# Mutating a minibinder against a bacterial DUF4276 family protein

The target was a DUF4276 family protein from bacteria.

Target sequence: MTDDRPINLVVMLEEESAKYMLDVLLPKILPACVRFLCIPHQGKSHLQKSIPIKLRAWRKPRPFFVILHDQDSHDCIALKNQLQQLCASASQHSPLIRIACRELEAWYFGDLDAVQQAFPDFIAARYRNKSKFRNPDSIVNPGYELGKIVPNFTKGYAAREVSKYMNIDNNTSASFKHTITSIRNLVEARPSERRN

Starting binder sequence: MTLKEILEEVIEMAENGEKITYEIAKKSAKEIEKEIKKSPKAKDYAGMLELIWDVVNQMEYASEEEGKVLVVFLVMIMENLKEAVEE

Predicted complex (target, then binder):
């Protein structure tokens, strides 16, 4: 039996810049049989209100759902548990919940060579080994820090252009690596569930 | 047109291989929204209407390839709404 049936993936995101990033990254990650839809929101409050509504509304065929939520200043474990409870109240089927440490911009610090490719006036070598930036997931306010060191940095341009050059297999952000791995495992697990 | 008839028209276009452009999808979403607001079950359909708009809003500037995928999601959501209406 060939395994060429379509797989549908819906990724719920906090904001437009996350959509710009994932629209570029997901084709690098996913097999060709996976179709995806990124749904941006207008912040975390809008995303959290939208989650139960969309989980209850979409019944058949049910897509894989992924929720990608920034940690910001929250405790990561507590936030994940809160989101899991919200999803469980809405549906028997749990989505994959991923939390970006601090915020999504930490992932750019995980690949400063990609940042240099998108922003030619930025010199990655100058910053790569600075202690402040050695662990992307520990950077307090990574979007602010990028604005300070990357000439002409903007979230929207970065989301589109840095993502083009990002190496999905060589990023120093553990949050990035876990998110990529989790999405791959989610869509690959469905073939083992296709019993005749 | 009733809500069911609007949904059937778009689903049939897809089944017949007819192109569903952004302008067609947007017009249909507006008609669907109008009919949902008249319905005593408007609350029950609100989530599917949100999903329809989530897709339609992306179709405006989508590439040809992106647009084909968006239509697949749109039709799936419309089929879900049609089933809910028929209950």
């Amino acid at each position: 039996m060939t395994d060429d049936r379509p797989i549908n993936l819906v990724v719920m995101l906090e904001e437009e810049s996350a959509k710009y990033m994932l629209d570029v990254l997901l084709p690098k990650i996913l097999p060709a049989c996976v179709r995806f839809l990124c749904i941006p929101h207008q912040g975390k409050s809008h995303l959290q209100k939208s989650i139960p509504i969309k989980l209850r509304a979409w019944r058949k065929p049910r897509p894989f759902f992924v929720i990608l939520h920034d940690q910001d200043s929250h405790d990561c474990i507590a936030l994940k548990n809160q989101l899991q409870q919200l999803c469980a109240s809405a549906s028997q089927h749990s989505p994959l919940i991923r939390i970006a440490c601090r915020e999504l911009e930490a992932w750019y610090f995980g690949d400063l060579d990609a940042v240099q490719q998108a922003f030619p006036d930025f010199i990655a070598a100058r910053y790569r080994n600075k202690s402040k930036f050695r662990n992307p997931d520990s950077i307090v306010n990574p979007g602010y820090e990028l604005g300070k060191i990357v000439p002409n940095f903007t979230k929207g341009y970065a989301a589109r252009e840095v993502s083009k050059y990002m190496n999905i297999d060589n990023n120093t952000s553990a949050s990035f690596k876990h998110t990529i791995t989790s999405i791959r495992n989610l869509v690959e697990a469905r073939p083992s569930e296709r019993r005749n | 047109m009733t809500l069911k008839e609007i949904l059937e028209e778009v689903i049939e276009m897809a089944e017949n291989g007819e192109k569903i452009t952004y302008e067609i999808a947007k017009k249909s979403a507006k008609e669907i929204e109008k009919e949902i607001k008249k319905s005593p079950k408007a609350k029950d359909y609100a989530g599917m209407l949100e999903l329809i708009w989530d897709v339609v809003n992306q179709m405006e500037y989508a590439s040809e390839e992106e647009g084909k995928v968006l239509v697949v999601f749109l039709v799936m959501i419309m089929e879900n709404l049609k089933e809910a209406v028929e209950e």

All structures and binding effects described here came from computation rather than measurement.

## Step 1: F73R

As a result of F73R, predicted affinity fell sharply. F73, on the binder's fourth helix, had nestled against the target's W58 and its strand residues N8, R35, F36 and L37. With arginine there, no reliable bound arrangement emerged. The likely problem was replacing a flat, nonpolar ring with a charge that is costly to bury, particularly near the target's positive R35. The starting design remained the baseline.

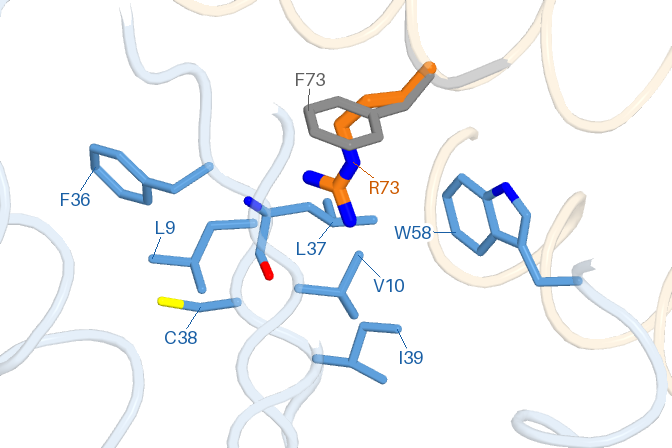
F73R laid onto the earlier design's pose, with the old side chain in gray, the new one in orange and target residues including F36, L37 and W58 in blue. These views use one predicted model apiece and draw its polar contacts as dashes; the text counts only contacts that most of the models share.

## Step 2: V72E

With V72E in place, the binder was predicted to outbind the baseline. Valine, next door to the binder's F73, had simply rested against the target's R35, whereas glutamate formed a salt bridge with it. The binder's E50 also picked up packing against target K54. A longer, polar side chain plausibly suited this charged spot better than a short, greasy one. V72E became part of the baseline.

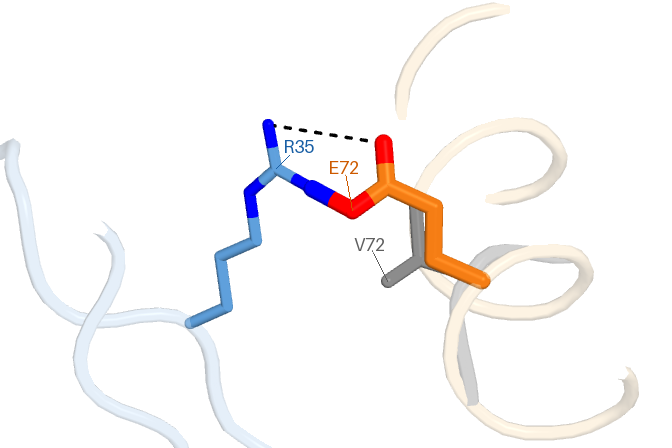
V72E beside the target's R35.

## Step 3: G47I

Engineered into the baseline, G47I greatly loosened modelled binding. G47, on the binder's third helix, had only grazed the target helix at I53, K54 and A57. Isoleucine packed against target I53, but the salt bridge between binder E83 and target K60 disappeared. Glycine may have let the two helices approach closely, with a branched side chain wedging them apart. Glycine stayed.

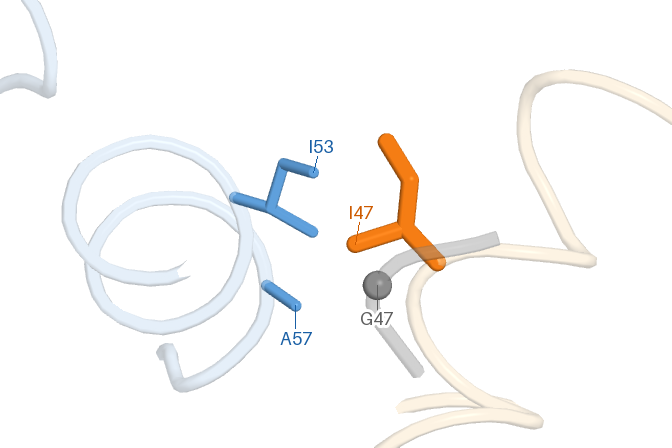
G47I with target residues I53 and A57.

## Step 4: E72K

Relative to the baseline, E72K left the predicted association about the same. Lysine gave up the salt bridge and brought a like charge close to the target's R35, though it still packed against that residue.

The salt bridge alone therefore seems a poor explanation for the gain in step 2. Glutamate and lysine both offer a flexible stem with a water-friendly tip, which may have mattered more than the sign of the charge. The baseline kept E72.

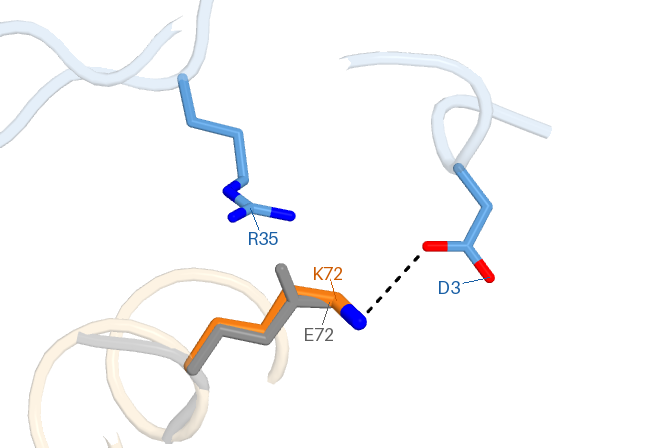
E72K with the target's D3 and R35.

## Step 5: E83K

The E83K mutation caused a steep drop in computed affinity. E83, near the end of the binder's fourth helix, had formed a salt bridge with K60 in a target loop, and lysine found no lasting contact. That loop also carries R59, so repulsion between positive charges was a plausible cause. The mutation was discarded.

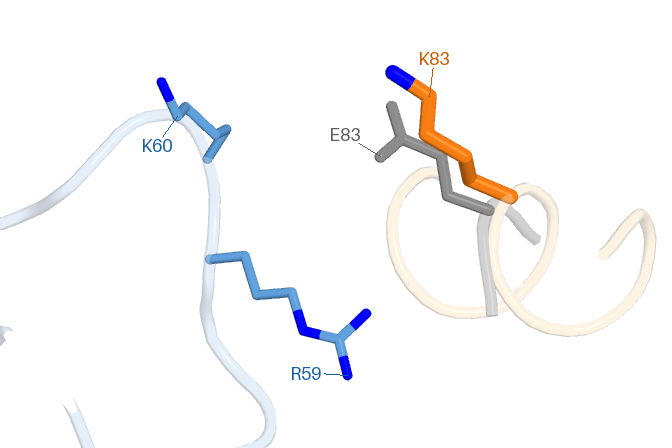
E83K near the target's R59 and K60.

## Step 6: E83D

Carrying E83D, the binder appeared to match the baseline in predicted binding. Aspartate is one carbon shorter than glutamate, and it too lost the bridge to target K60 without gaining a stable partner. The bridge was apparently dispensable, which suggests that lysine's trouble in step 5 came from its positive charge. E83 was retained.

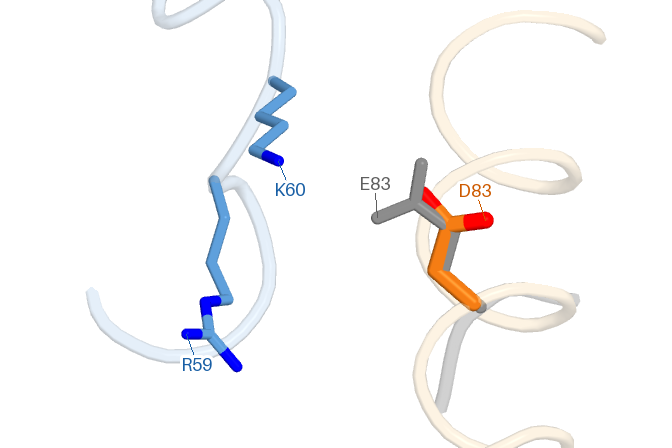
E83D near the target's R59 and K60.

## Step 7: I77P

Introduced into the baseline, I77P loosened predicted binding. I77, one helical turn from the binder's F73, had leaned on the target's W58, while proline made no persistent contact. Binder L51 gained packing on target A57, but binder E50 and V55 lost theirs on target K54 and L37, and binder N80 lost its hydrogen bond to the target's R59 backbone.

Proline lacks the backbone NH that a helix needs for hydrogen bonding, so it may have distorted the helix as well as removing a hydrophobic contact. I77 stayed.

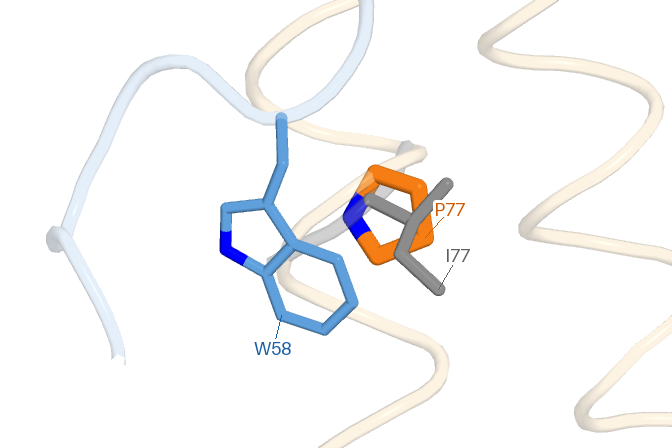
I77P beside the target's W58.

## Step 8: N80E

Compared with the baseline, N80E greatly weakened the modelled association. N80, on the binder's fourth helix, had hydrogen-bonded to the target's backbone at R59 and K60. Glutamate traded those bonds for a salt bridge with R59. Meanwhile, binder V55 came away from target L37, and binder M76 from target N8 and P61.

Asparagine's amide can both donate and accept hydrogen bonds, while a carboxylate only accepts them. Its fit to the loop backbone was probably worth more than a new charge pair, and N80 was kept.

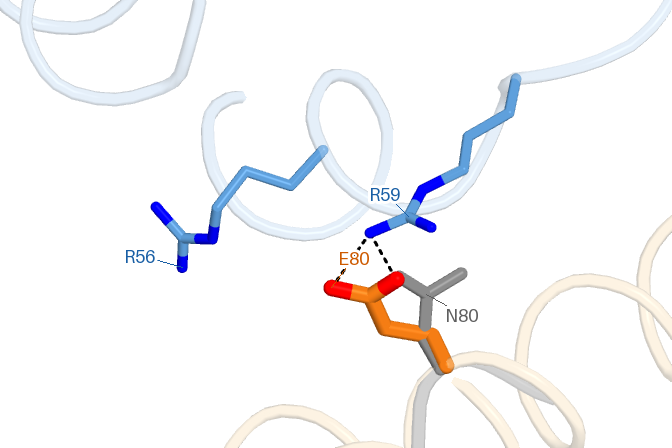
N80E with target R56 and R59, the old binder laid onto the new pose.

## Step 9: E50R

As a result of E50R, expected affinity decreased steeply. E50, on the binder's third helix, had both packed against the target's K54 and formed a salt bridge with it. Arginine did neither, lying against target I53 instead. A bulky positive side chain was presumably unwelcome beside a lysine that the binder otherwise met with the acidic E50 and D54. The baseline was unchanged.

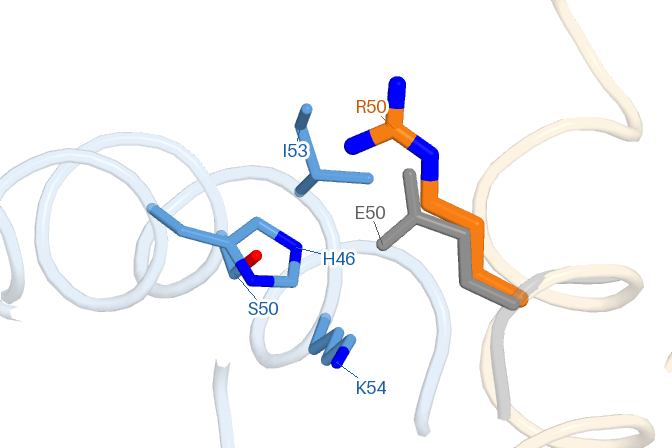
E50R with the target's H46, S50, I53 and K54.

## Step 10: L70N

With L70N in place, the binder was predicted to perform much like the baseline. L70, on the binder's fourth helix, had only brushed the target's L37, and asparagine did the same. Elsewhere, binder M48 and N80 gained packing on target R59, as did binder L51 on target A57, while binder M76 lost touch with target N8. Position 70 seemed peripheral enough to accept a small polar residue, but the mutation was not carried forward.

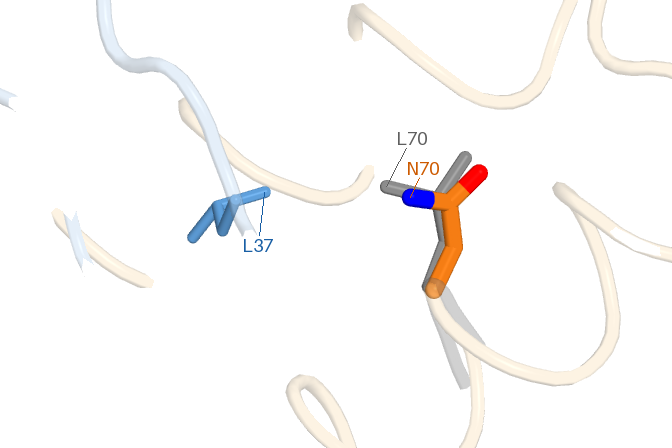
L70N beside the target's L37.

## Step 11: L51V

Built into the baseline, L51V roughly preserved computed binding. Like leucine, the smaller valine sat on the binder's third helix against the target's K54 and W58. Binder M48 and N80 gained packing on target R59, and binder I77 on target A57. Binder E50 lost its salt bridge to target K54, and N80 its hydrogen bond to the R59 backbone.

Keeping the hydrophobic contact was apparently enough. The tolerated loss of E50's bridge also suggests that E50R had done more harm than merely breaking it. L51 remained.

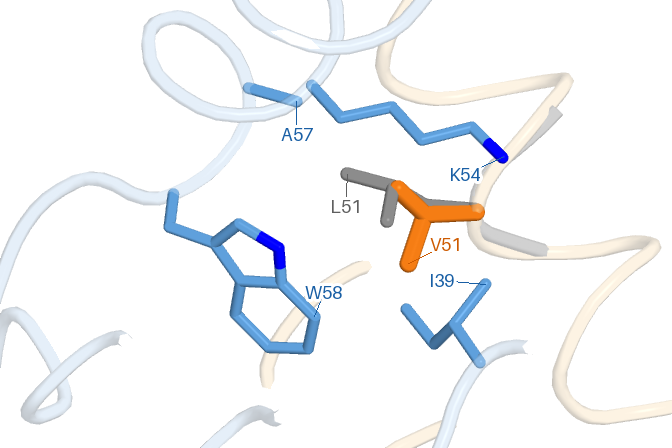
L51V with the target's I39, K54, A57 and W58.

## Step 12: F73G

Relative to the baseline, F73G severely weakened the predicted association. The binder's phenylalanine had spanned the target's strands and W58, whereas glycine scarcely reached target L37. The interface rearranged: binder M48 met target W58, binder L51 met target I39, and binder E66 formed a salt bridge with target R160. Binder E50, Q58 and E72 lost contacts with target K54, C38 and R35, respectively.

Together with step 1, this pointed to the ring as a central anchor, which neither a charged side chain nor an empty space could replace. F73 was kept.

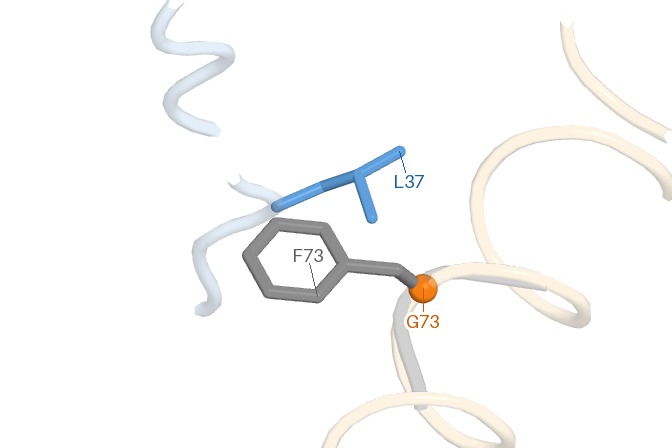
F73G with target L37, the old binder laid onto the new pose.

## Step 13: L70Y

After L70Y, predicted affinity held about level. Tyrosine packed against the target's L37, which the binder's leucine had only skimmed. The added contact brought no clear benefit, consistent with a position on the rim of the interface. Leucine stayed in the baseline.

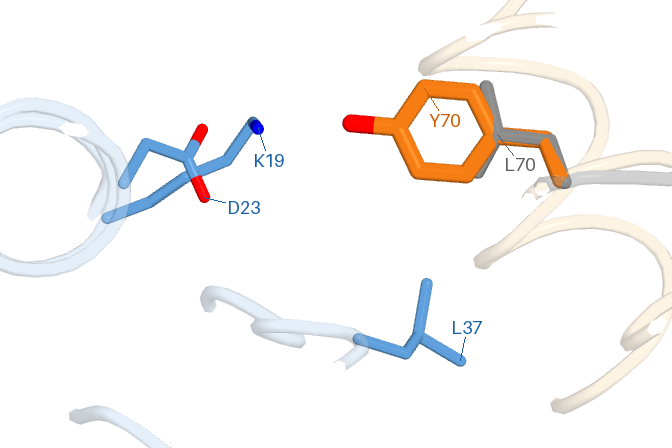
L70Y with the target's K19, D23 and L37.

## Step 14: V55S

With V55S in place, the binder fell far short of the baseline in modelled binding. V55, on the binder's third helix, had rested on the target's L37, and serine held no consistent contact. Binder M48 and N80 gained packing on target R59, but N80 lost its bond to that residue's backbone, and binder M76 and E83 parted from target N8 and K60.

A small hydroxyl-bearing side chain probably left the hydrophobic patch around target L37 poorly covered. V55 was retained.

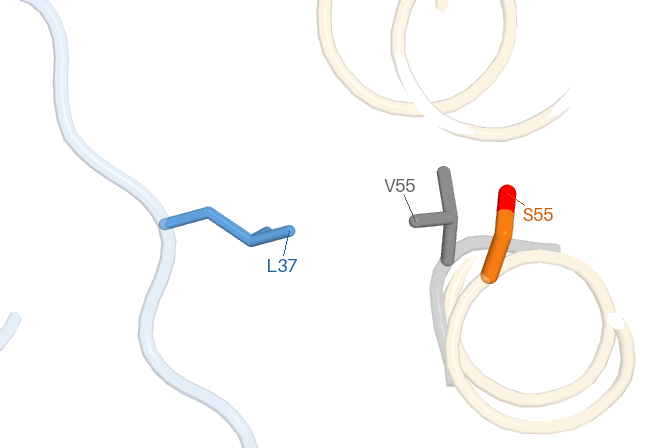
V55S beside the target's L37.

## Step 15: M48N

Engineered into the baseline, M48N tightened predicted binding. Methionine, on the binder's third helix, had packed against the target's A57, and asparagine continued to do so. The new contact was a hydrogen bond from binder E50 to target S50. The shorter side chain may have let the helices settle together more comfortably, though the contacts did not establish the cause. M48N joined V72E in the baseline.

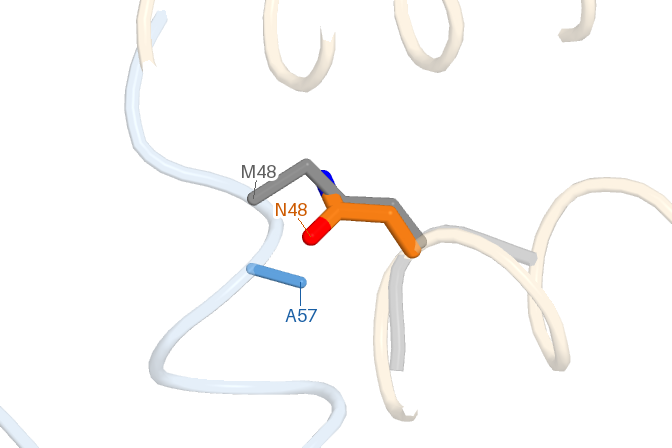
M48N beside the target's A57.

## Step 16: N80P

Against this new baseline, N80P drastically weakened the computed association. The binder's N80 had packed on target W58 and hydrogen-bonded to the backbone of target R59 and K60. Proline made only glancing contact with the latter pair. It has no side-chain hydrogen-bonding group and may also have bent the helix. As in step 8, losing the amide's hold on the loop seemed costly, and N80 stayed.

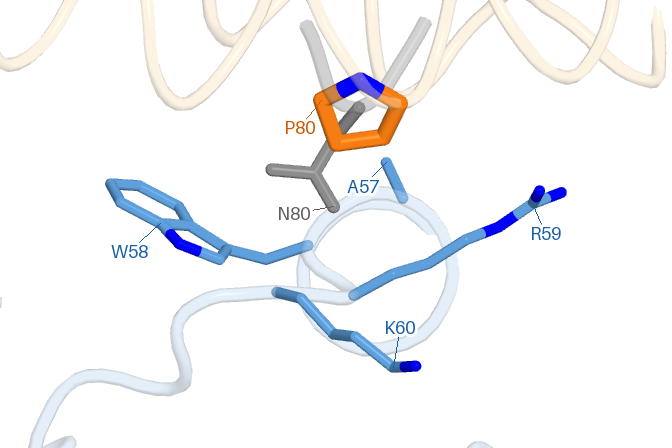
N80P with the target's A57, W58, R59 and K60.

## Step 17: L70W

As a result of L70W, predicted affinity decreased. Tryptophan packed on the target's L37 where leucine had hardly reached it, but binder V55 lost its own contact there. Binder Q58 shifted onto L37, giving up its packing on target K19 and its hydrogen bond to the target's C38 backbone, while binder N80 gained packing on target R59.

Since asparagine and tyrosine had been tolerated on the previous baseline, the larger double ring may have crowded its neighbors. L70 was kept.

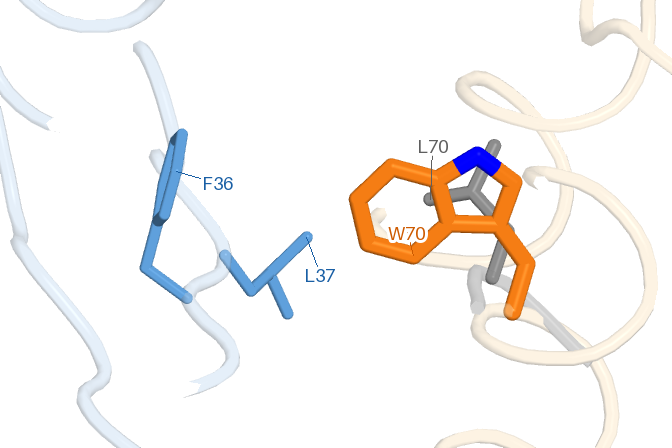
L70W with the target's F36 and L37.

## Step 18: Q58N

With Q58N in place, the binder was predicted to roughly match the baseline. Q58, on the binder's third helix, had packed against target K19 and hydrogen-bonded to the backbone of target C38. Asparagine kept that bond, hydrogen-bonded to K19 and packed on target L37, although binder M76 and N80 lost contact with target W58. Either amide seemed able to serve this strand, and Q58 remained.

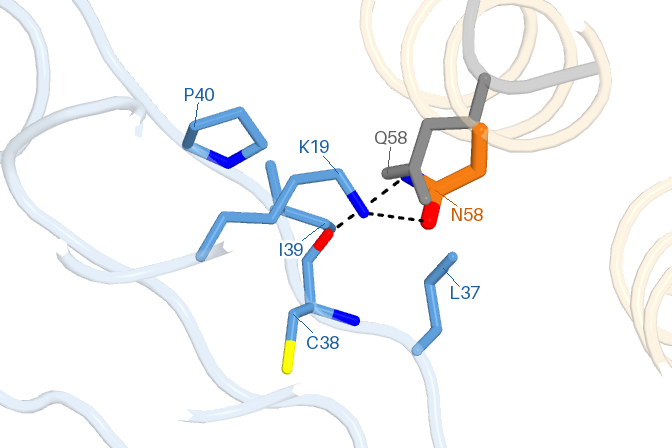
Q58N with the target's K19, L37, C38, I39 and P40.

## What this target wants from a binder

The best design carried V72E and M48N. It was predicted to bind far better than the starting design, with a confidently modelled interface.

Final binder sequence: MTLKEILEEVIEMAENGEKITYEIAKKSAKEIEKEIKKSPKAKDYAGNLELIWDVVNQMEYASEEEGKVLVEFLVMIMENLKEAVEE

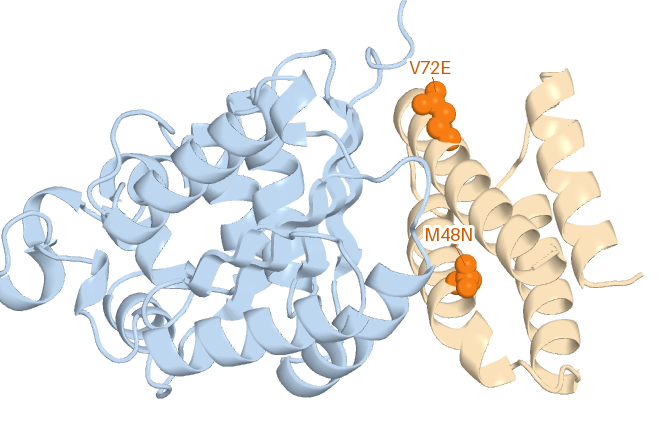
The final complex, with the target in pale blue, the binder in pale orange and the side chains that differ from the start as orange spheres.

The predictions favored a hydrophobic center covering the target's L37 and W58. The binder's aromatic F73 anchored it, supported by V55, I77 and either leucine or valine at position 51. Around that center, they favored amides that could hydrogen-bond to the target's backbone: binder N80 at the R59 and K60 loop, and glutamine or asparagine at binder position 58 beside target C38.

Along the target's helix, the preferred binder had glycine at 47, asparagine at 48 and glutamate at 50. Its D54, never mutated, also paired with target K54. Facing target R35, binder position 72 did well with a long polar side chain of either charge, while position 83 accepted either acidic residue.

The predictions argued against positive charge at binder positions 50, 73 and 83, bulk at 47, tryptophan at the otherwise tolerant 70, glutamate at 80 and proline at 77 or 80. They also disfavored stripping away the nonpolar side chains at 55 and 73. Overall, preserving the hydrophobic center and the backbone hydrogen bonds appeared to count for more than adding a salt bridge or extra packing at the rim.